Client: The target is the response regulator receiver domain protein from Bacteriovorax sp. BSW11_IV: MRQGPALMKKIYFIERDRFLREFYEGFGKKYGVECYTDDSGIESTYIIKDMAPDVISLDVKTAIEVGLDEMMNVLNEEVISQIPVVLIQNPDEDLPEVLAKRAKKVLVRPLAIERLIDDLLE

The starting nanobody, numbered sequentially along its chain, is: QVKLEESGGGLVQAGGSLRLSCAASGSLDRLRTVGWFRQAPGKEREFVADILIEFQYLYYADSVKGRFTIYRDNYKNTVYLQMNSLKPEDTAVYYCNAIDKVTGQEYWGQGTQVTVSS

Co-folded model of the target and the binder:
């Protein structure tokens, strides 16, 4: 029976872009974190709850394109509402108020990758 | 074909600063990444810094973190490497590198010399 690393942090990325999802999935061994990705978050409530990530990283453009009402239903689900959300956006993107109020913090690109991991877990 | 032309190298005292430029012959938006490698005499070429153009993520070698900053120009097809707090061990030929977004083809510049004196 193999024992996993103690205290390894779990990051759940919600991101529609496939290249970025693959990029994020590559963070694991390099940065000592468990990285999971999802292209929408919709219909993933049970997966997120079972996984119990330490933080949800939410791409703002993805949230808007999925639909803010649907996204907020997931993020405000009874168990998931206890999980910190960090928003990632580009400088010129509008930030919907409902997302801003739910989030622990907002990160604005350009971002150094090492700083991203630290900022997500803080 | 994308041609890359580096400039901005030179001689500088330790603790000083230089800014390297990498001008691309076409739009940066057609590139996945643009970055910098360096090679000192008798050593293998090593990674310095990289920018994912479309997604604006920046990536640095441990040896340059906190001292070097990579960024793109909004109007020119140029990527810059701002090098601060330079050390003699930063002495090398610096090469610009890019990867085509669609084909994955890799492009290299001819290099620019950076020399840091004690």
């Amino acid at each position: 029976m193999r024992q996993g690393p103690a205290l390894m942090k779990k990051i759940y990325f919600i991101e529609r872009d496939r290249f970025l999802r693959e990029f994020y999935e590559g963070f694991g061994k390099k940065y000592g974190v468990e990285c999971y990705t999802d292209d929408s978050g919709i219909e993933s409530t049970y997966i997120i709850k079972d996984m119990a990530p330490d933080v949800i990283s939410l791409d703002v453009k993805t949230a808007i394109e999925v639909g803010l009402d649907e996204m907020m239903n997931v993020l405000n689900e009874e168990v998931i509402s206890q999980i910190p959300v960090v928003l990632i956006q580009n400088p010129d993107e509008d930030l919907p108020e409902v997302l801003a109020k739910r989030a622990k913090k907002v990160l604005v690109r350009p971002l150094a990758i090492e700083r991203l991991i630290d900022d997500l877990l803080e | 074909q994308v041609k890359l032309e580096e400039s901005g190298g030179g001689l500088v005292q330790a603790g000083g600063s230089l800014r390297l430029s990498c001008a691309a012959s076409g739009s940066l938006d057609r590139l996945r990444t643009v970055g910098w490698f360096r090679q000192a005499p008798g050593k293998e070429r090593e990674f310095v810094a990289d920018i994912l153009i479309e997604f604006q993520y920046l990536y640095y070698a441990d040896s340059v973190k906190g001292r070097f900053t990579i960024y793109r120009d909004n109007y020119k097809n140029t990527v810059y490497l701002q090098m601060n707090s330079l050390k003699p061990e930063d002495t090398a030929v610096y090469y610009c590198n890019a990867i085509d977004k669609v084909t994955g083809q890799e492009y290299w510049g001819q290099g620019t010399q950076v020399t840091v004196s004690s």

Consultant: Every structure, and every verdict on whether binding rises, falls or holds, is computed rather than measured.

Client: What does L52P do in the binder's CDR2 loop?

Consultant: It is predicted to weaken binding greatly. Leu52 rests against the target's helical Phe19 and Phe23, whereas the proline design has no reliable modelled placement. Proline's ring may distort the backbone that presents the loop.

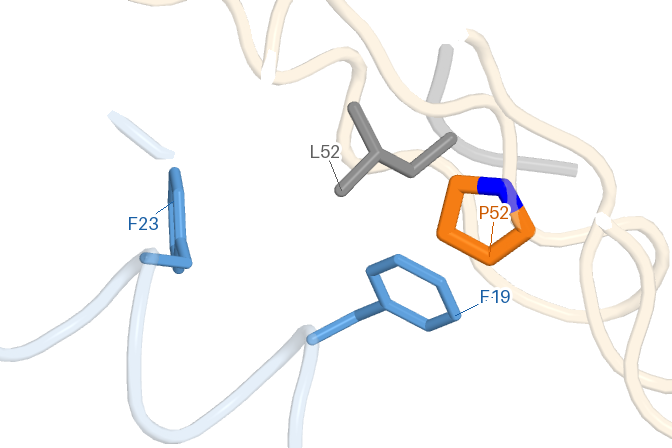
L52P beside target Phe19 and Phe23, with the old side chain gray, the new one orange and target residues blue. Only one of the repeated predictions is pictured each time, with dashes for its possible hydrogen bonds; only those that persist from model to model count as bonds in the text.

Client: And L52I at the same position?

Consultant: A predicted gain, so Ile52 enters the running best. It touches the same target rings as leucine, Phe19 and Phe23. The contacts don't explain the difference, though branching nearer the backbone may fit better or steady the loop.

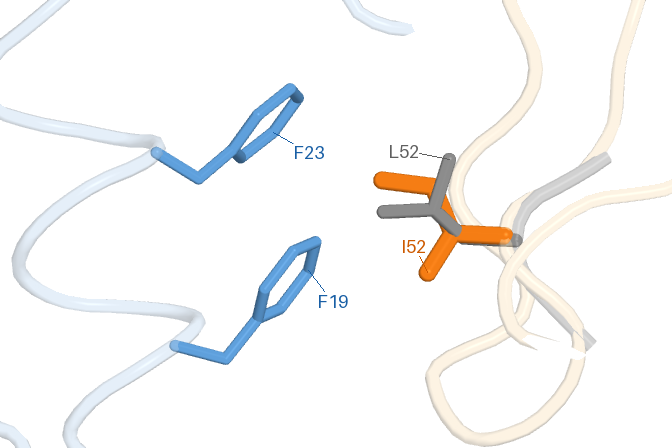
L52I with target Phe19 and Phe23.

Client: How does Y57L, also in CDR2, compare with that design?

Consultant: It brings a large predicted loss. Tyr57 lies among the target's Leu20, Phe23, Tyr24, Arg109, Leu111, Ile113 and Leu116, hydrogen bonding to Tyr24 and Arg109. Leucine keeps only Phe23, Leu111 and Ile113. It is probably too short for this largely hydrophobic pocket, and it lacks a hydroxyl.

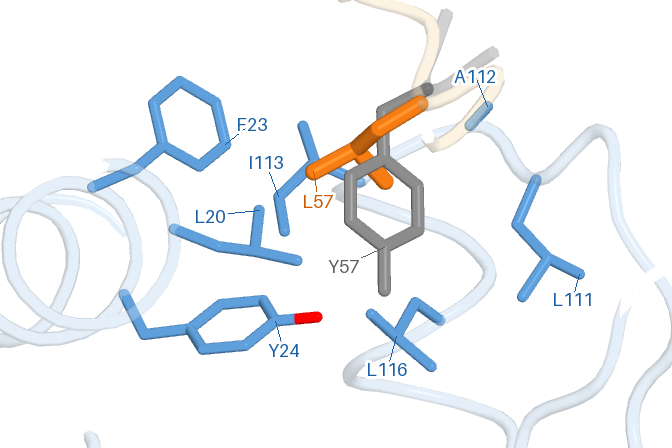
Y57L among target Leu20, Phe23, Tyr24, Leu111, Ile113 and Leu116.

Client: What about F55V, in the same loop?

Consultant: Binding is predicted to weaken sharply. Phe55 spreads across the target's Asp17, Phe19, Leu20 and Arg109, while valine reaches just Leu20 and Arg109. Hydrophobic character alone seems insufficient without the ring's breadth.

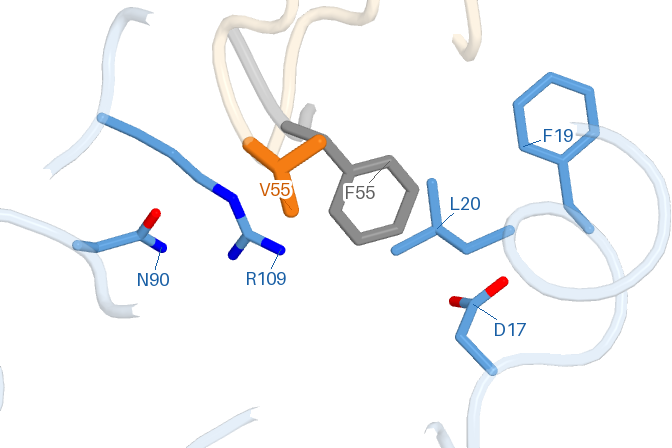
F55V with target Asp17, Phe19, Leu20 and Arg109.

Client: How does Y57Q fare?

Consultant: The predicted loss is large, and the design has no dependable docked arrangement. Glutamine can form hydrogen bonds, but presumably cannot replace tyrosine's ring against the target's Phe23, Leu111 and Ile113.

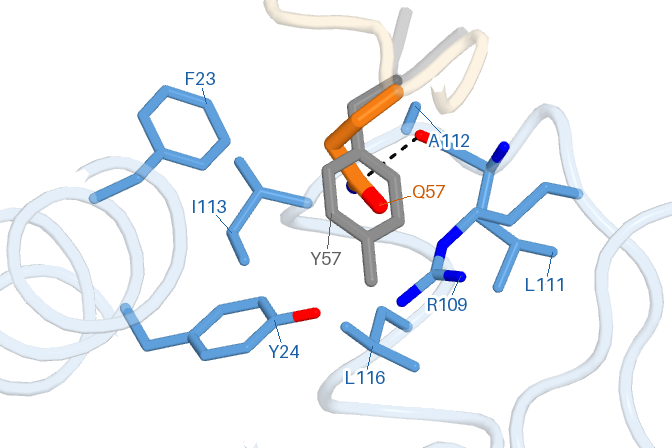
Y57Q near target Phe23, Tyr24, Arg109, Leu111 and Ile113.

Client: And F55T?

Consultant: This replacement is predicted to weaken binding severely, leaving the complex too uncertain to read new contacts. Threonine is roughly valine's size and more polar, so it likely covers the target's Phe19 and Leu20 poorly.

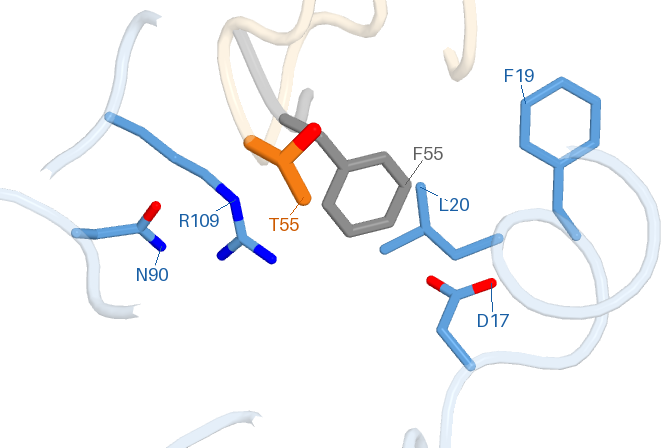
F55T near target Asp17, Phe19, Leu20 and Arg109.

Client: What happens with L58G in CDR2?

Consultant: A large predicted loss, with no trustworthy placement. Leu58 touches the target's Pro110 and Leu111, and its backbone hydrogen bonds to the backbones of Leu111 and Ile113. Glycine could make those bonds in principle, but its flexibility and missing side chain may leave the pairing unsupported.

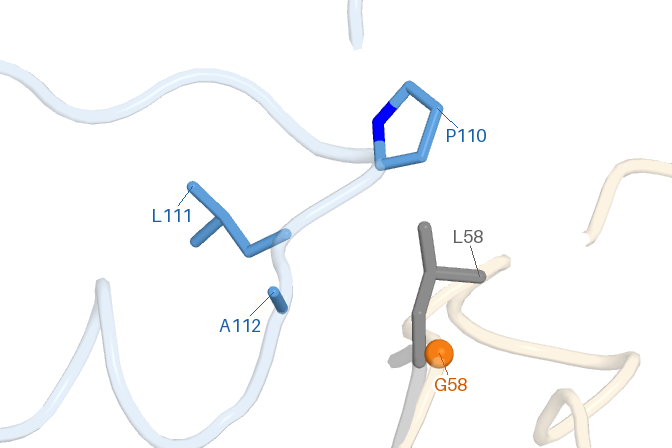
L58G laid onto the earlier design's pose, with target Pro110, Leu111 and Ala112.

Client: What about its neighbor, with Y59L?

Consultant: That is predicted to strengthen binding, and Leu59 joins Ile52 in the running best. Tyr59 leans on the target's Lys30 and hydrogen bonds to it; leucine instead meets Phe23 and Ile113. Extending the hydrophobic core plausibly outweighs a polar bond that must compete with water.

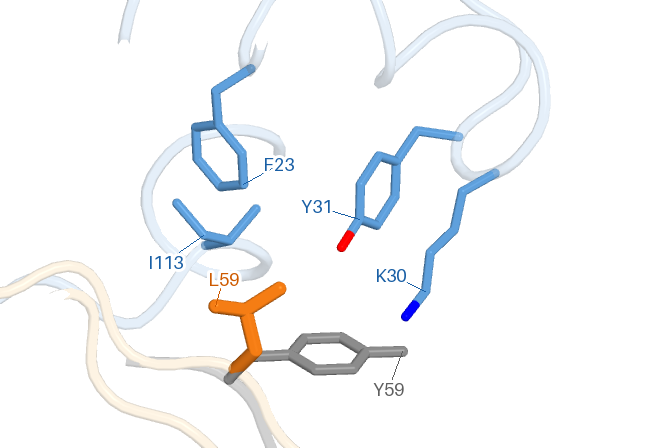
Y59L with target Phe23, Lys30 and Ile113.

Client: How does R32V, in CDR1, compare with this running best?

Consultant: Predicted binding weakens substantially. Both Arg32 and valine touch the target's Phe19, so the contacts leave this unexplained. Arginine's long, positively charged side chain may suit an aromatic face better.

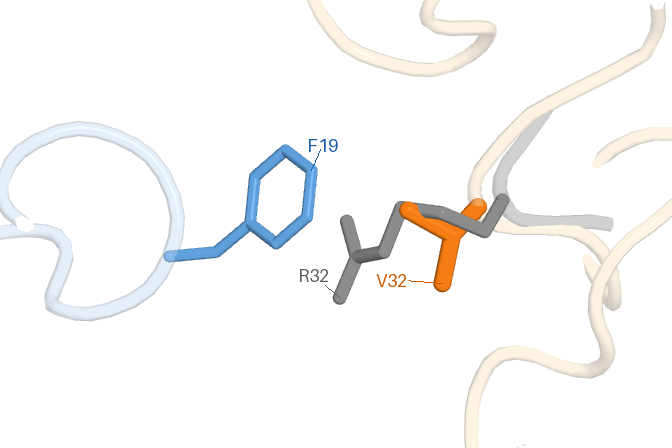
R32V beside target Phe19.

Client: What does Y57V give?

Consultant: A steep predicted loss, without a credible model of the complex. Valine is shorter still than leucine, so it would probably leave much of the pocket empty and forfeit the hydrogen bonds to the target's Tyr24 and Arg109.

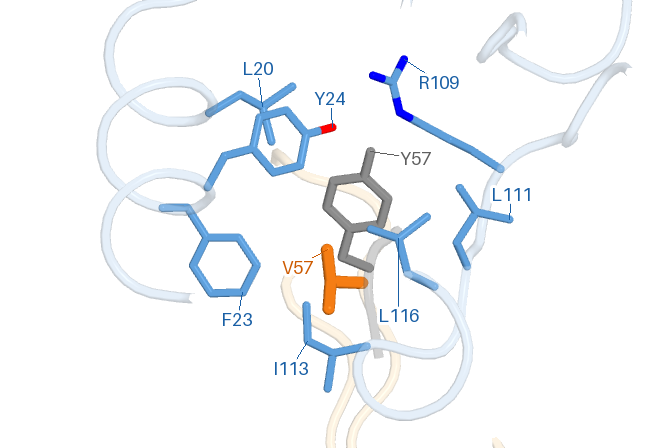
Y57V among target Leu20, Phe23, Tyr24, Arg109 and Leu116.

Client: And Y57K?

Consultant: Lysine is predicted to weaken binding greatly, and the binder's placement becomes uncertain. It has reach, but would likely bury a positive charge among hydrophobic residues near the target's Arg109, with no ring to fill the space.

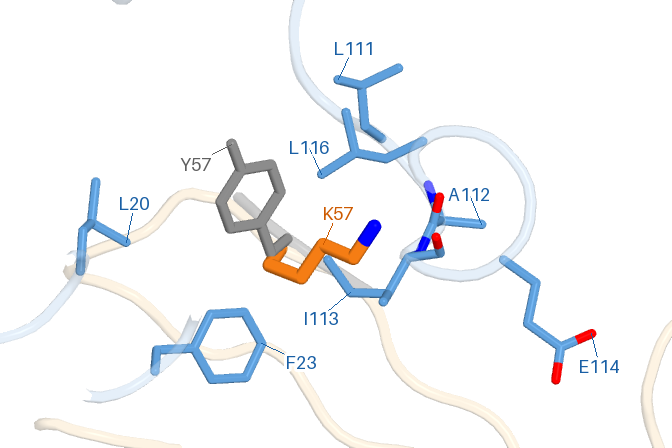
Y57K laid onto the earlier design's pose, with target Leu20, Phe23, Leu111, Ile113 and Leu116.

Client: What comes of R32A?

Consultant: A large predicted loss. Arg32's contact with the target's Phe19 disappears, and alanine makes no consistent contact of its own. Together with valine, this suggests that a short side chain cannot do arginine's job.

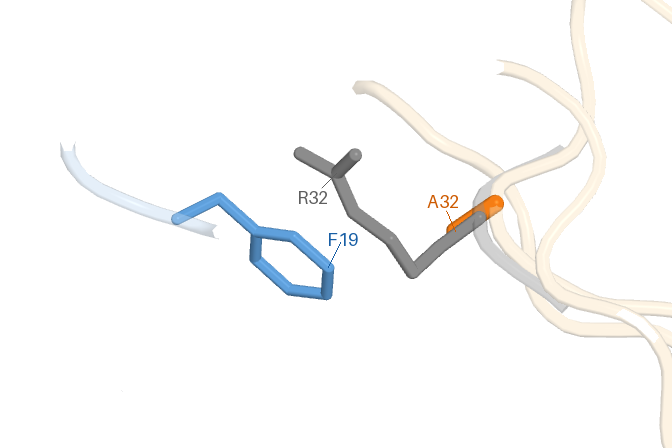
R32A beside target Phe19.

Client: How about F55G?

Consultant: Binding is predicted to fall steeply. Glycine gains a backbone hydrogen bond to the target's Arg109, but gives up the ring's contacts with Asp17, Phe19 and Leu20. The new bond apparently cannot make up for that surface.

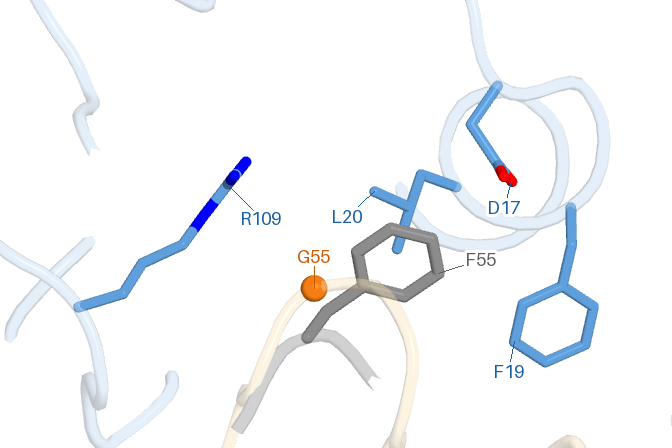
F55G with target Asp17, Phe19, Leu20 and Arg109.

Client: What is the outcome for Y57H?

Consultant: It is a large predicted loss, with no convincing bound arrangement. Histidine is aromatic but smaller and more polar than tyrosine. It may neither fill the pocket nor reach the target's Tyr24 and Arg109 as the hydroxyl does.

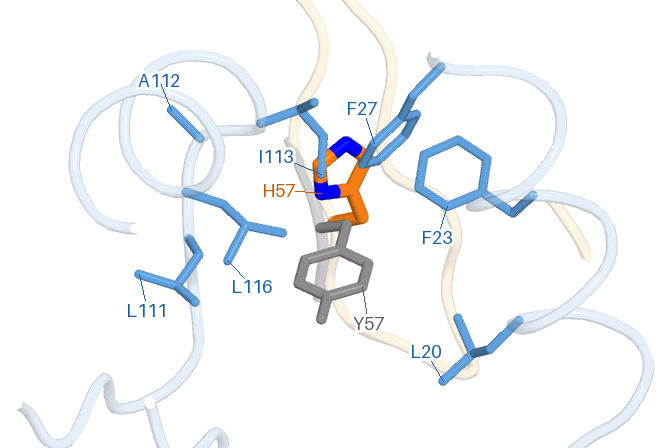
Y57H laid onto the earlier design's pose, with target Leu20, Phe23, Leu111, Ile113 and Leu116.

Client: And L58M?

Consultant: Predicted binding is essentially unchanged, so the running best keeps Leu58. Methionine preserves the backbone bonds to the target's Leu111 and Ile113 and the contacts leucine now makes with Leu111 and Ala112, while adding Pro110. A similarly sized hydrophobic side chain seems to serve about as well.

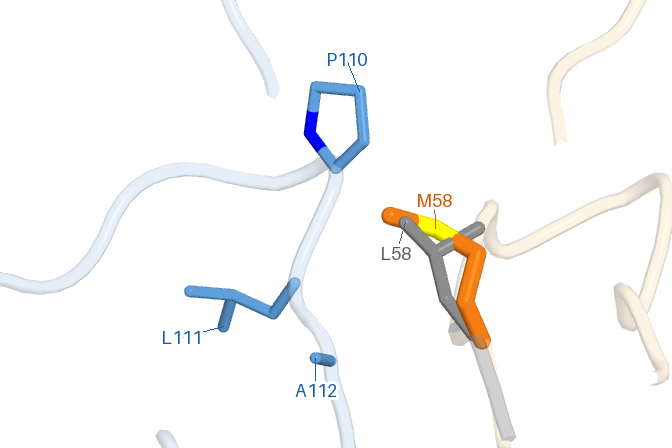
L58M with target Pro110, Leu111 and Ala112.

Client: What does I52W do?

Consultant: It is predicted to weaken binding severely. Ile52 touches the target's Phe19 and Phe23, but tryptophan keeps only Phe23. The binder's Arg32 also loses Phe19 and its Leu59 loses Phe23, although its Gln56 gains a hydrogen bond to the target's Asn90. The bulky ring appears to push the interface out of alignment.

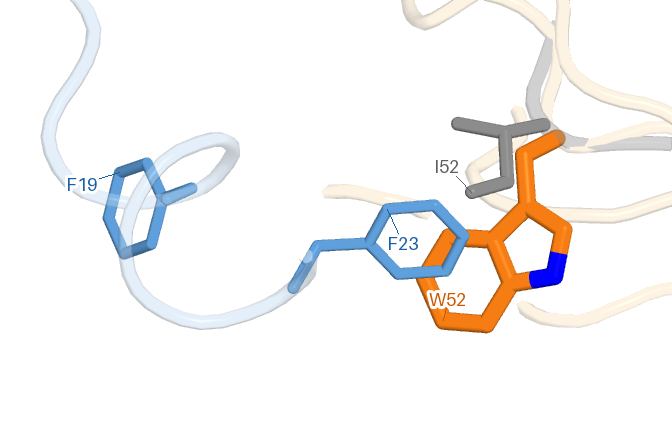
I52W with target Phe19 and Phe23.

Client: How does Y57I do?

Consultant: The design takes a large predicted loss. Of tyrosine's target partners, isoleucine touches only Phe23 and Tyr24, and the hydrogen bonds vanish. The binder's Phe55 also slips off the target's Phe19, suggesting that Tyr57 helps seat the surrounding loop.

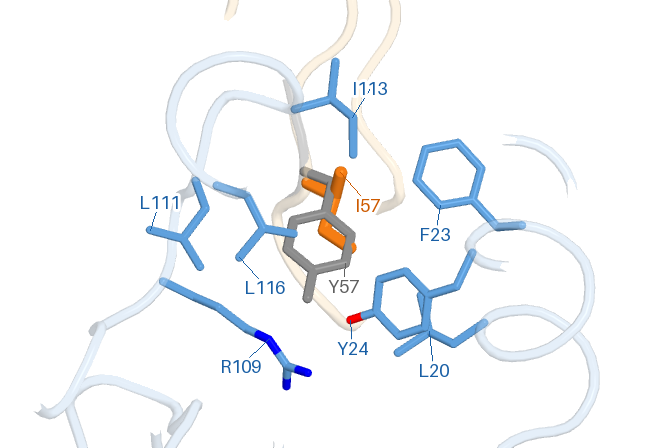
Y57I among target Leu20, Phe23, Tyr24, Arg109, Leu111 and Ile113.

Client: And L58N?

Consultant: Asparagine is predicted to weaken binding greatly, and no reliable complex emerges. Though near leucine in size, it is polar, and probably makes a poor partner for the target's Leu111 and Ala112 beside the backbone pairing.

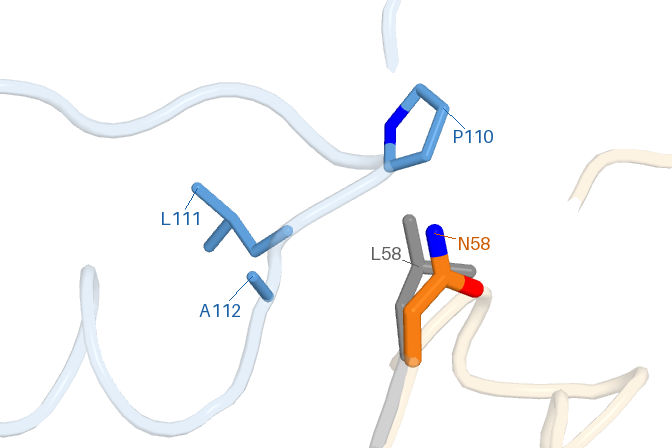
L58N laid onto the earlier design's pose, with target Pro110, Leu111 and Ala112.

Client: Which design is best overall?

Consultant: L52I/Y59L, with a large predicted gain over the start and a confidently modelled interface. Its sequence is: QVKLEESGGGLVQAGGSLRLSCAASGSLDRLRTVGWFRQAPGKEREFVADIIIEFQYLLYADSVKGRFTIYRDNYKNTVYLQMNSLKPEDTAVYYCNAIDKVTGQEYWGQGTQVTVSS

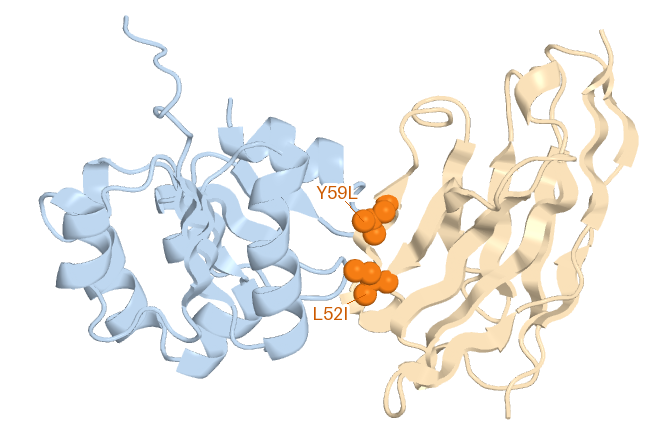
The whole final complex, with the target pale blue, the binder pale orange and the L52I/Y59L side chains as orange spheres.

Client: So what does this target want from a binder?

Consultant: The predictions favor a CDR2 that covers the hydrophobic surface around the target's Phe19, Leu20, Phe23 and Ile113 while pairing its backbone with the loop at Leu111. On the binder, they favor tyrosine at 57, combining a pocket-filling ring with hydrogen bonds to the target's Tyr24 and Arg109, and phenylalanine's broad ring at 55. They prefer medium hydrophobic side chains nearby: isoleucine at 52, leucine or methionine at 58, and leucine at 59. In CDR1, they favor keeping the long Arg32 against the target's Phe19. The binder's Gln56 shares in the backbone pairing and its Lys65 forms a salt bridge with the target's Glu114, but neither is tested by replacement.

The predictions argue against shortening positions 32 or 55, putting proline or tryptophan at 52, placing glycine or asparagine at 58, and trading Tyr57 for an aliphatic, polar or positively charged residue, or even histidine's smaller ring.